Antibody Fv variants against a Streptomyces STAS domain-containing protein

The target is a STAS domain-containing protein from Streptomyces: MSLDWQYATHRDVVVVTLTGHLGGEALACFVGAIAWVQARSTGPVLLDVTGLISWSTEGEAAVLDAARLLGTQPLALCGISDLPTRAIAANGPNPLSIYPDLDTALDALIPQG

Starting Fv, numbered sequentially along each chain: VH: QVQLQESGPGLVKPSETLSLTCTVSGFSVSGAHWHWVRQAPGKGLEWLGVITRSGKTIYNTPFTSRLTISVDTSKNQFSLKLSSVTAADTAVYYCARNRRSTFDHWGQGTLVTVSS VL: EIVLTQSPDFQSVTPKEKVTITCRASQSVYDDLHWYQQKPDQSPKLLIKHASTLESGIPSRFSGSGSGTDFTLTINSLEAEDAATYYCQQSSNMPFTFGQGTKLEIK

A model of the two together, with the target as the first chain:
Amino acid sequence: MSLDWQYATHRDVVVVTLTGHLGGEALACFVGAIAWVQARSTGPVLLDVTGLISWSTEGEAAVLDAARLLGTQPLALCGISDLPTRAIAANGPNPLSIYPDLDTALDALIPQG
Amino acid sequence: QVQLQESGPGLVKPSETLSLTCTVSGFSVSGAHWHWVRQAPGKGLEWLGVITRSGKTIYNTPFTSRLTISVDTSKNQFSLKLSSVTAADTAVYYCARNRRSTFDHWGQGTLVTVSS
Amino acid sequence: EIVLTQSPDFQSVTPKEKVTITCRASQSVYDDLHWYQQKPDQSPKLLIKHASTLESGIPSRFSGSGSGTDFTLTINSLEAEDAATYYCQQSSNMPFTFGQGTKLEIK
Repeated sequence: MSLDWQYATHRDVVVVTLTGHLGGEALACFVGAIAWVQARSTGPVLLDVTGLISWSTEGEAAVLDAARLLGTQPLALCGISDLPTRAIAANGPNPLSIYPDLDTALDALIPQG
Repeated sequence: QVQLQESGPGLVKPSETLSLTCTVSGFSVSGAHWHWVRQAPGKGLEWLGVITRSGKTIYNTPFTSRLTISVDTSKNQFSLKLSSVTAADTAVYYCARNRRSTFDHWGQGTLVTVSS
Repeated sequence: EIVLTQSPDFQSVTPKEKVTITCRASQSVYDDLHWYQQKPDQSPKLLIKHASTLESGIPSRFSGSGSGTDFTLTINSLEAEDAATYYCQQSSNMPFTFGQGTKLEIK
């Protein structure tokens, strides 16, 4: 499998870590992972894509569409600096929150008590 | 700036293991994903595989049983081992850095000849 | 696996002429198609990324176009140093694959 995924829970935030390549036949694996997380959690979902060597155009689109798949659960993304971005707008709104790295994303998503 | 340099034996006997090392300078090996590509004499480029920042490997289908790519962070190197070689494995071997699924930095290449 | 077929395999060209090289993918690769130049006895060099984006430091006489299955590398006003072999590479699907190459020689 060209894509692996793992999850971990930080308070009510579910972090889904992707490694490998998001494209082709791996897209079904990604959609399945999102559905699995949606079925088992109610809080924000954070995709950490630091470990992707790249994503295809279709892979990037699938990540953006994951916000729709999660329904009312917020979706955030981190680690995109070495990925080709086409649909993710540099100067415009995106359907998900984008952070530079995992620590920054968790700081934003987990309230300090 | 970022530089990649392949090293290893230039001659390998059939059935033995081809072993190459790519030394990375000007950049941390843990900061990127790294590829091996080869080119048989007079032929085209052939992608062999990649190792991700997290250590996941993806190999081209003909090589899945013979190829191992690994990283040594203490030496800032990554390596290729190809077992059970034949004359068909004679090629120039290149290491390359991943940048958004392209190869933006390449080593100079090293010829490995498989011969008795 | 995605097969990339380049045309022509070989072309002898006159300086200052326009050259086009095509790459056809066996299935859609969207814009995940890249071009490399390899001069004799040298490592490949990235020219064009994601179908049409010129890599930094590459002369503007090089351009790329296409999407889906049909892609073109264009050299406007060929120069002598452009004699090389050109390869397309796709990153839409694993494994990554290269075209078989197009060799350009100067007449």

Every structure and binding outcome here comes from computation rather than experiment.

1. The VH Ile58Thr + VL Ser91His + VL Ser92Tyr variant shows reduced predicted binding. VL Tyr92 gains packing and hydrogen bonds at target Gly24 and Glu58, and VL His91 keeps the backbone bond to target His21. The smaller, polar VH Thr58 gives up packing against target Ser2 and Gly20. With contacts both gained and lost, the cause is unclear. The starting design remains the parent sequence.

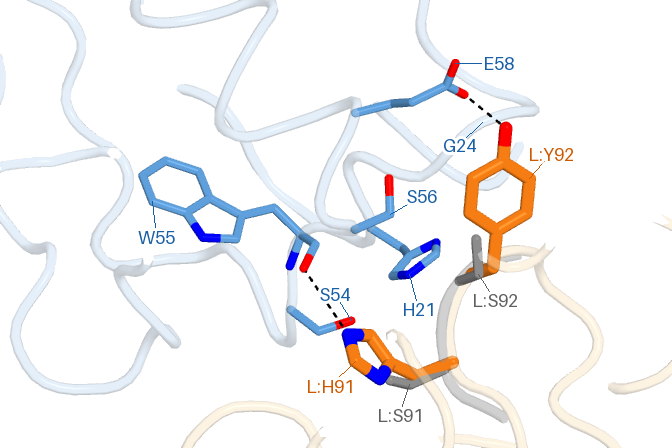
VL Ser92Tyr + VL Ser91His near target His21, Gly24 and Glu58, with old side chains gray, new ones orange and target residues blue. The close-ups each come from a single predicted structure, whose polar contacts are dashed; a bond that most other predictions lack is treated as absent in the text.

2. With VH Asn98Tyr + VH Ser101Met, predicted binding weakens sharply. These CDR-H3 positions trade hydrogen bonds to target Ile53 and Ser54 for broader packing, the methionine reaching target Trp55, Ser56 and Pro84. VH Lys56 and VH Ile58 lose contacts near the target's N-terminus, so the combined bulk may shift the Fv. Neither edit is kept.

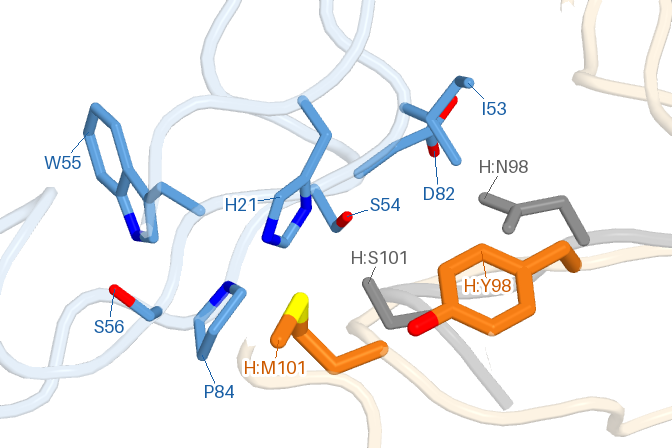
VH Asn98Tyr + VH Ser101Met near target Ile53, Ser54, Trp55 and Pro84.

3. With VH Ile58Leu + VH Asn98Phe + VL Asn93Gln in place, the Fv is predicted to bind better. VH Leu58 rests against target Gly20 and Ile53, VH Phe98 exchanges the hydrogen bond to Ile53 for contact with target Ser54, and the longer VL Gln93 reaches target Gly24. VH Arg53 also gains a salt bridge to target Asp82. Better packing and charge pairing may outweigh the lost hydrogen bonding, though no edit is isolated. This becomes the parent sequence.

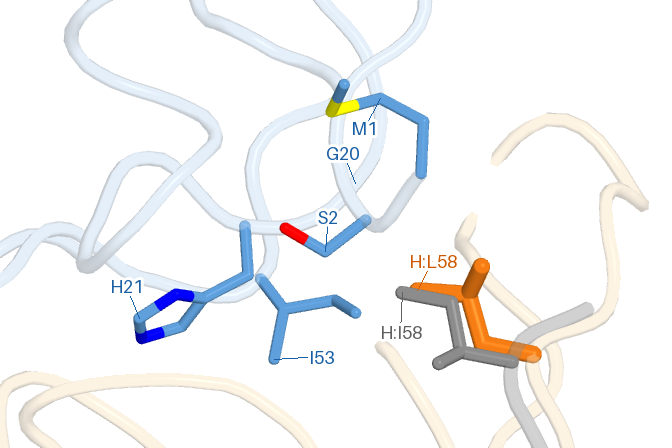
VH Ile58Leu near target Ser2, Gly20 and Ile53.

4. Modeling suggests that, upon VH Leu58Thr + VL Tyr30Phe, the Fv roughly retains its affinity. Threonine again makes no lasting contact, while VL Phe30 lies against target Thr57 and Glu58, which the parent's tyrosine does not steadily engage. The two effects may cancel. The parent sequence stays.

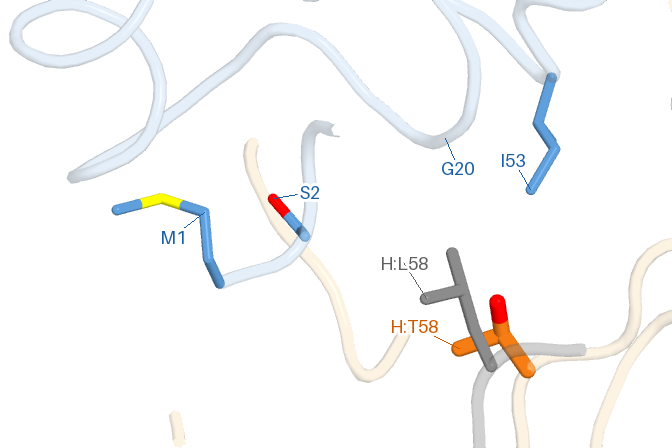
VH Leu58Thr near target Gly20 and Ile53.

5. The VH Arg99His + VL Asp32Thr + VL Gln93Thr variant shows greatly reduced predicted binding, and its position on the target is uncertain. In the parent sequence, VH Arg99 forms a salt bridge with target Asp82, and VL Asp32 hydrogen-bonds to both the backbone and side chain of target Thr57. Largely neutral replacements probably cannot reproduce these interactions. The edits are dropped.

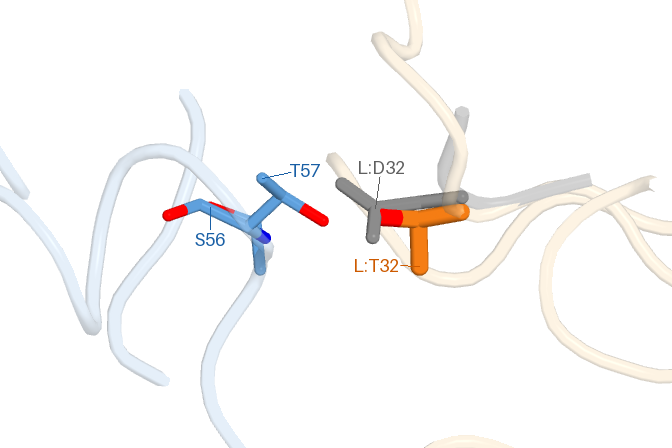
VL Asp32Thr near target Ser56 and Thr57, overlaid on the parent's pose.

6. With VH His33Phe + VL Asp31Ile, predicted binding holds about steady. VH Phe33 covers target Gly51, Leu52 and Ile53 as histidine does, but cannot bond to the Leu52 backbone. VL Ile31 replaces a hydrogen bond to target Thr57 and a salt bridge to target Arg86 with packing against both. These polar contacts therefore appear replaceable. The parent sequence is unchanged.

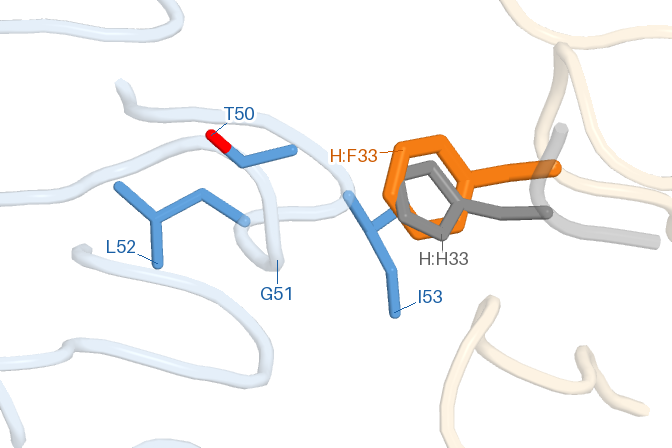
VH His33Phe near target Gly51, Leu52 and Ile53.

7. With VH Phe98Ala + VL Asp31Asn + VL Asp32Gln in place, the Fv is expected to bind far worse, and no reliable complex emerges. The edits remove the ring beside target Ser54 and both carboxylates near target Thr57 and Arg86. Since variant 6 tolerates an uncharged VL residue 31, the other two edits are likelier causes. None is carried forward.

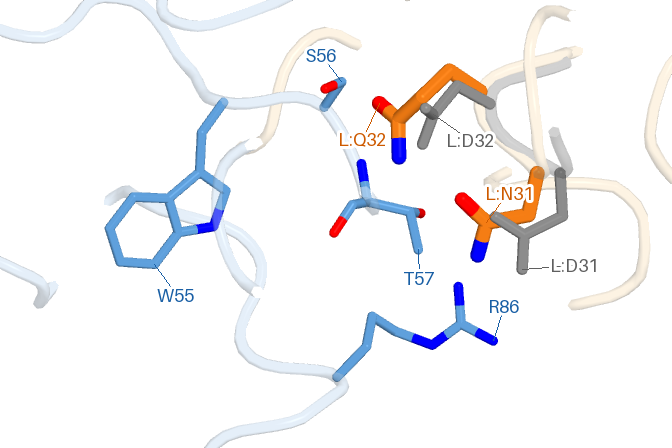
VL Asp31Asn + VL Asp32Gln near target Thr57 and Arg86, overlaid on the parent's pose.

8. Modeling suggests that, upon VH Thr52Val + VH Arg53Ala + VL Phe96Asn, the Fv loses much of its affinity. Valine, similar in shape to threonine, still touches target Ile53. Alanine forfeits the salt bridge to target Asp82 and packing against Thr50, and asparagine loses the ring's contact with target His21. Either loss could explain the drop. The parent sequence stays.

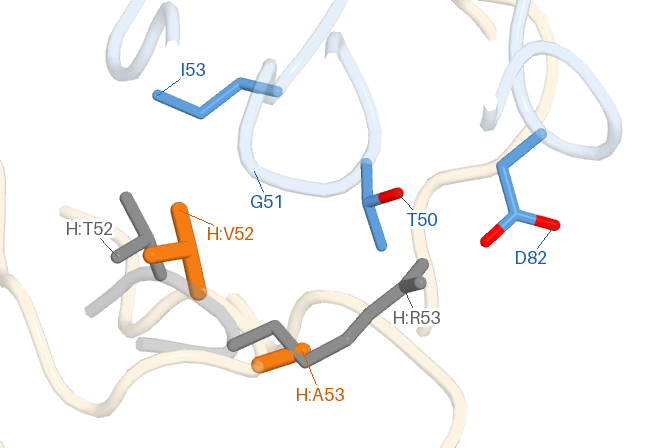
VH Thr52Val + VH Arg53Ala near target Thr50, Ile53 and Asp82.

9. The VH His33Thr + VH Ser54Leu variant shows essentially unchanged predicted binding. The short VH Thr33 only grazes target Leu52 and Ile53, while VH Leu54 picks up target Gly51 from a previously peripheral position. The leucine may make up for some of the lost ring's coverage. Neither edit is kept.

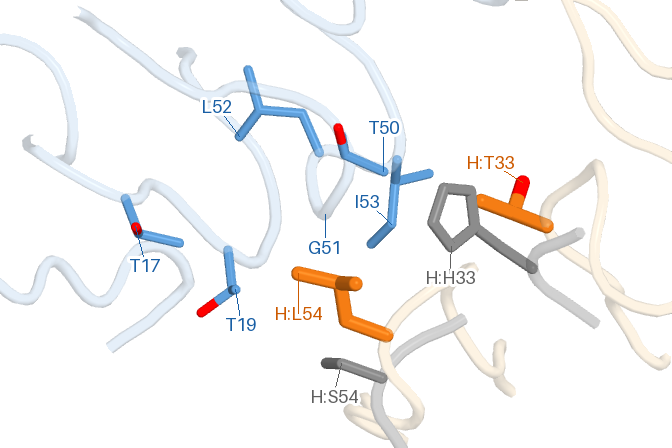
VH His33Thr + VH Ser54Leu near target Gly51, Leu52 and Ile53.

10. With VH Arg99Lys + VH Arg100Ile + VH Ser101Leu, predicted binding weakens sharply, and the Fv cannot be placed with confidence. In the parent sequence, both arginines hydrogen-bond to the backbone of target Ser81 and lie against Asp82, while the serine touches target Pro84. Lysine keeps one charge, but losing both guanidinium groups and adding bulk may undo this arrangement. The edits are dropped.

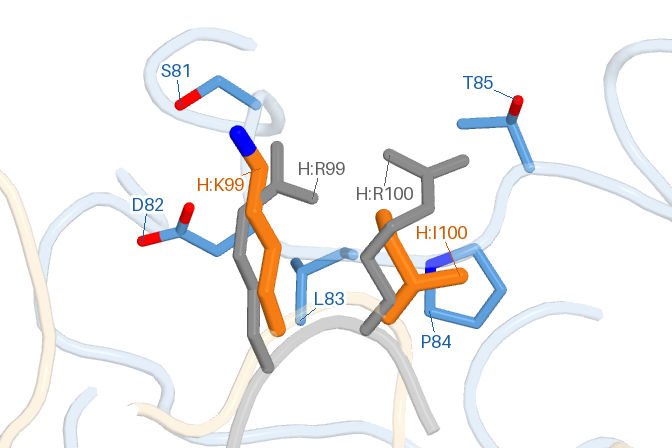
VH Arg99Lys + VH Arg100Ile near target Ser81, Asp82 and Leu83.

11. With VH His33Leu + VH Arg100Pro in place, the Fv is predicted to bind far worse, with no dependable binding geometry. Proline lacks both arginine's reach toward target Ser81 and an amide hydrogen, and it constrains a backbone that bonds to target Asp82. It is the likelier cause, as VH position 33 tolerates other changes. The parent sequence stays.

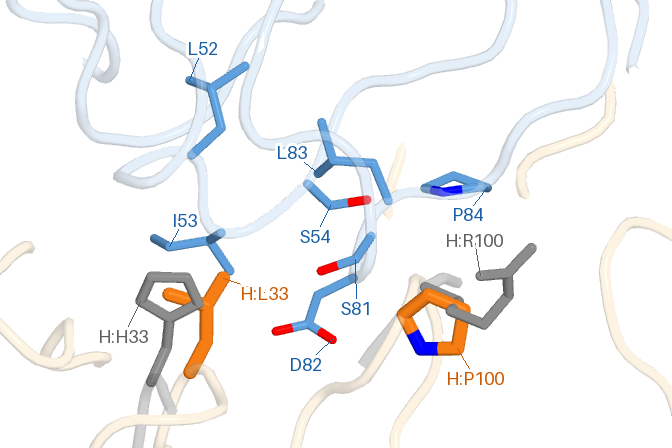
VH His33Leu + VH Arg100Pro near target Leu52, Ser81 and Asp82, overlaid on the parent's pose.

12. Modeling suggests that, upon VH His35Tyr + VH Leu58His + VH Arg100Asn, the Fv loses affinity. VH Asn100 keeps the backbone bond to target Asp82 and touches Pro84, but loses the bond to Ser81. VH His58 meets target Ile53 but no longer Gly20, and VH Tyr35 adds no stable contact. Neighboring packing along target Gly51 to Ile53 also thins, so the cost may be shared. None is carried forward.

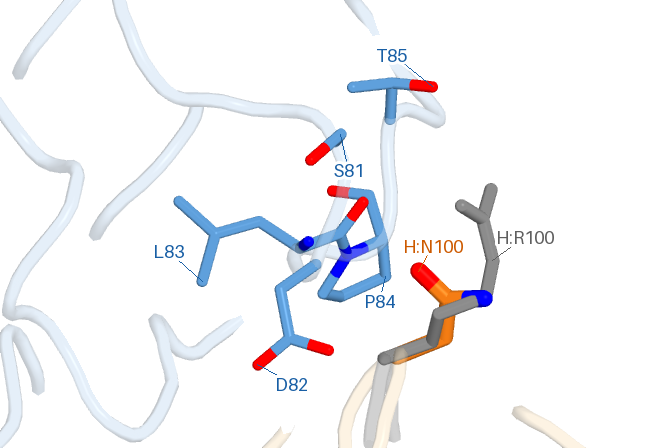
VH Arg100Asn near target Ser81, Asp82 and Pro84.

13. The VH His33Phe + VL His50Phe variant shows improved predicted binding. Each phenylalanine gives up a hydrogen bond and offers a larger, nonpolar ring. VH Phe33 still covers target Gly51 to Ile53, and VL Phe50 stays against target Arg86 while adding Pro84. Variant 6 includes VH Phe33 without a gain, which hints at VL Phe50, but neither edit is tested alone. This becomes the parent sequence.

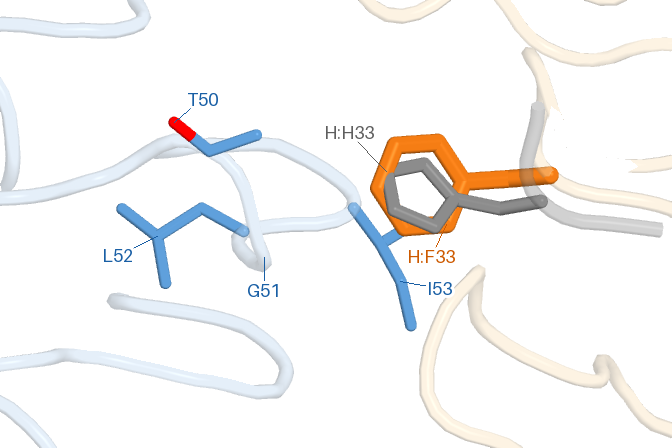
VH His33Phe near target Thr50, Gly51, Leu52 and Ile53.

14. With VH Arg53Tyr + VL Asp32Gln, predicted binding weakens sharply, and the modeled complex is unreliable. Tyrosine cannot replace arginine's salt bridge to target Asp82. Glutamine, longer than aspartate and neutral, probably fits poorly at target Thr57. Neither edit is kept.

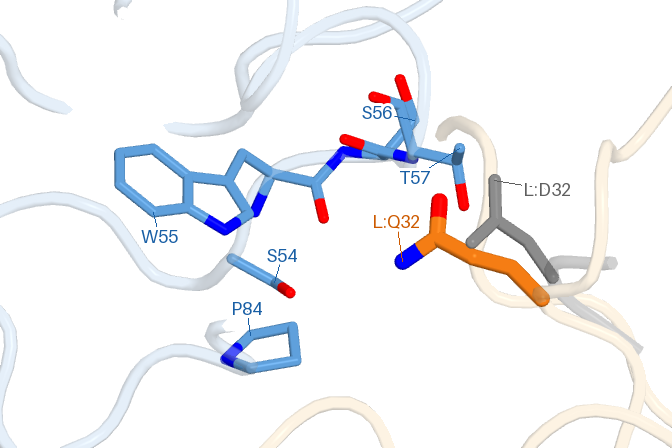
VL Asp32Gln near target Ser56 and Thr57, overlaid on the parent's pose.

15. With VH Lys56Thr + VL Ser91Gln + VL Phe96Gln in place, the Fv is expected to bind worse. VL Gln91 adds a hydrogen bond to target Ser54. That apparently does not offset losing lysine's salt bridge to target Asp4 and phenylalanine's packing against target His21. The parent sequence stays.

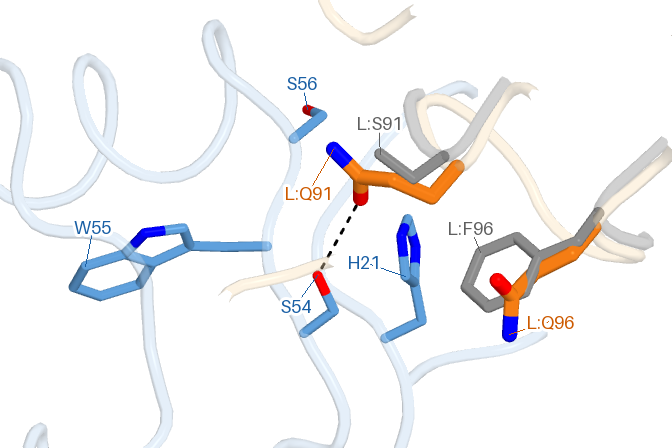
VL Ser91Gln + VL Phe96Gln near target His21 and Ser54.

16. Modeling suggests that, upon VH Leu58Val + VL Asp32Gln + VL Gln93Asp, the Fv loses much of its affinity, with no trustworthy placement. The replaced residues contact target Gly20, Thr57 and Gly24, respectively. Every variant lacking VL Asp32 behaves this way, which suggests that it anchors the interface, though other edits always accompany its loss. The edits are dropped.

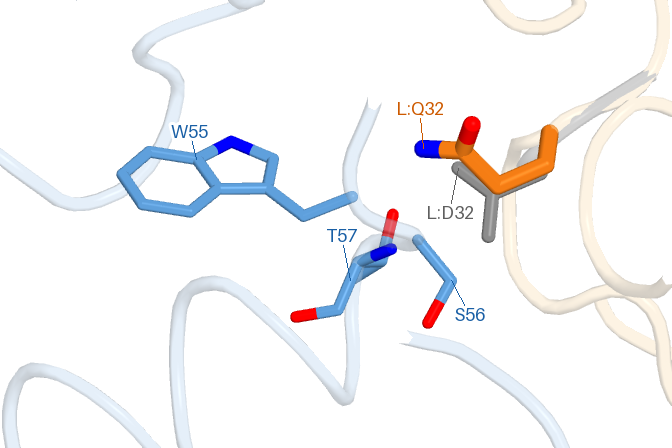
VL Asp32Gln near target Trp55, Ser56 and Thr57, overlaid on the parent's pose.

The best design is variant 13, which carries VH His33Phe + VH Ile58Leu + VH Asn98Phe + VL His50Phe + VL Asn93Gln. It has a confidently modeled interface and is predicted to bind far better than the start: VH: QVQLQESGPGLVKPSETLSLTCTVSGFSVSGAFWHWVRQAPGKGLEWLGVITRSGKTLYNTPFTSRLTISVDTSKNQFSLKLSSVTAADTAVYYCARFRRSTFDHWGQGTLVTVSS VL: EIVLTQSPDFQSVTPKEKVTITCRASQSVYDDLHWYQQKPDQSPKLLIKFASTLESGIPSRFSGSGSGTDFTLTINSLEAEDAATYYCQQSSQMPFTFGQGTKLEIK

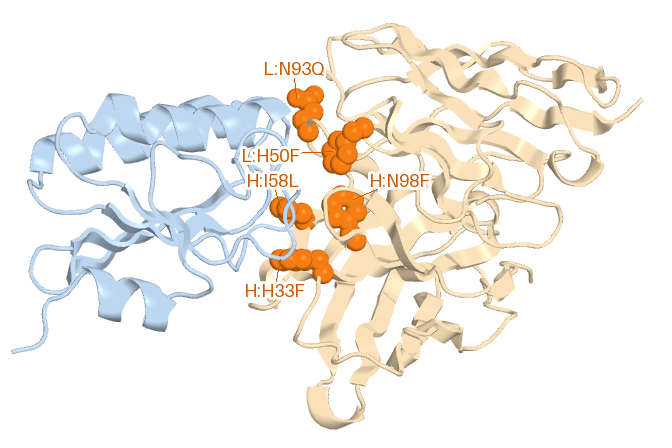
The final complex, with the target pale blue, the Fv pale orange and side chains that differ from the start as orange spheres.

Although the edits are only tested in combination, the predictions favor keeping charged anchors: VL Asp32 at target Thr57, and VH Arg53, VH Arg99 and VH Arg100 around target Ser81 and Asp82. VH Lys56 may contribute at target Asp4. They also favor nonpolar packing, with VH Phe33 and VH Phe98 along target Gly51 to Ser54, VH Leu58 at target Gly20, VL Phe50 at target Pro84 and Arg86, and VL Phe96 at target His21. VL Gln93 adds reach to target Gly24, while VH position 33 and VL positions 30 and 31 appear permissive. The predictions disfavor replacing the anchors, putting a polar amide at VL position 96, or enlarging VH Ser101 alongside other CDR-H3 edits.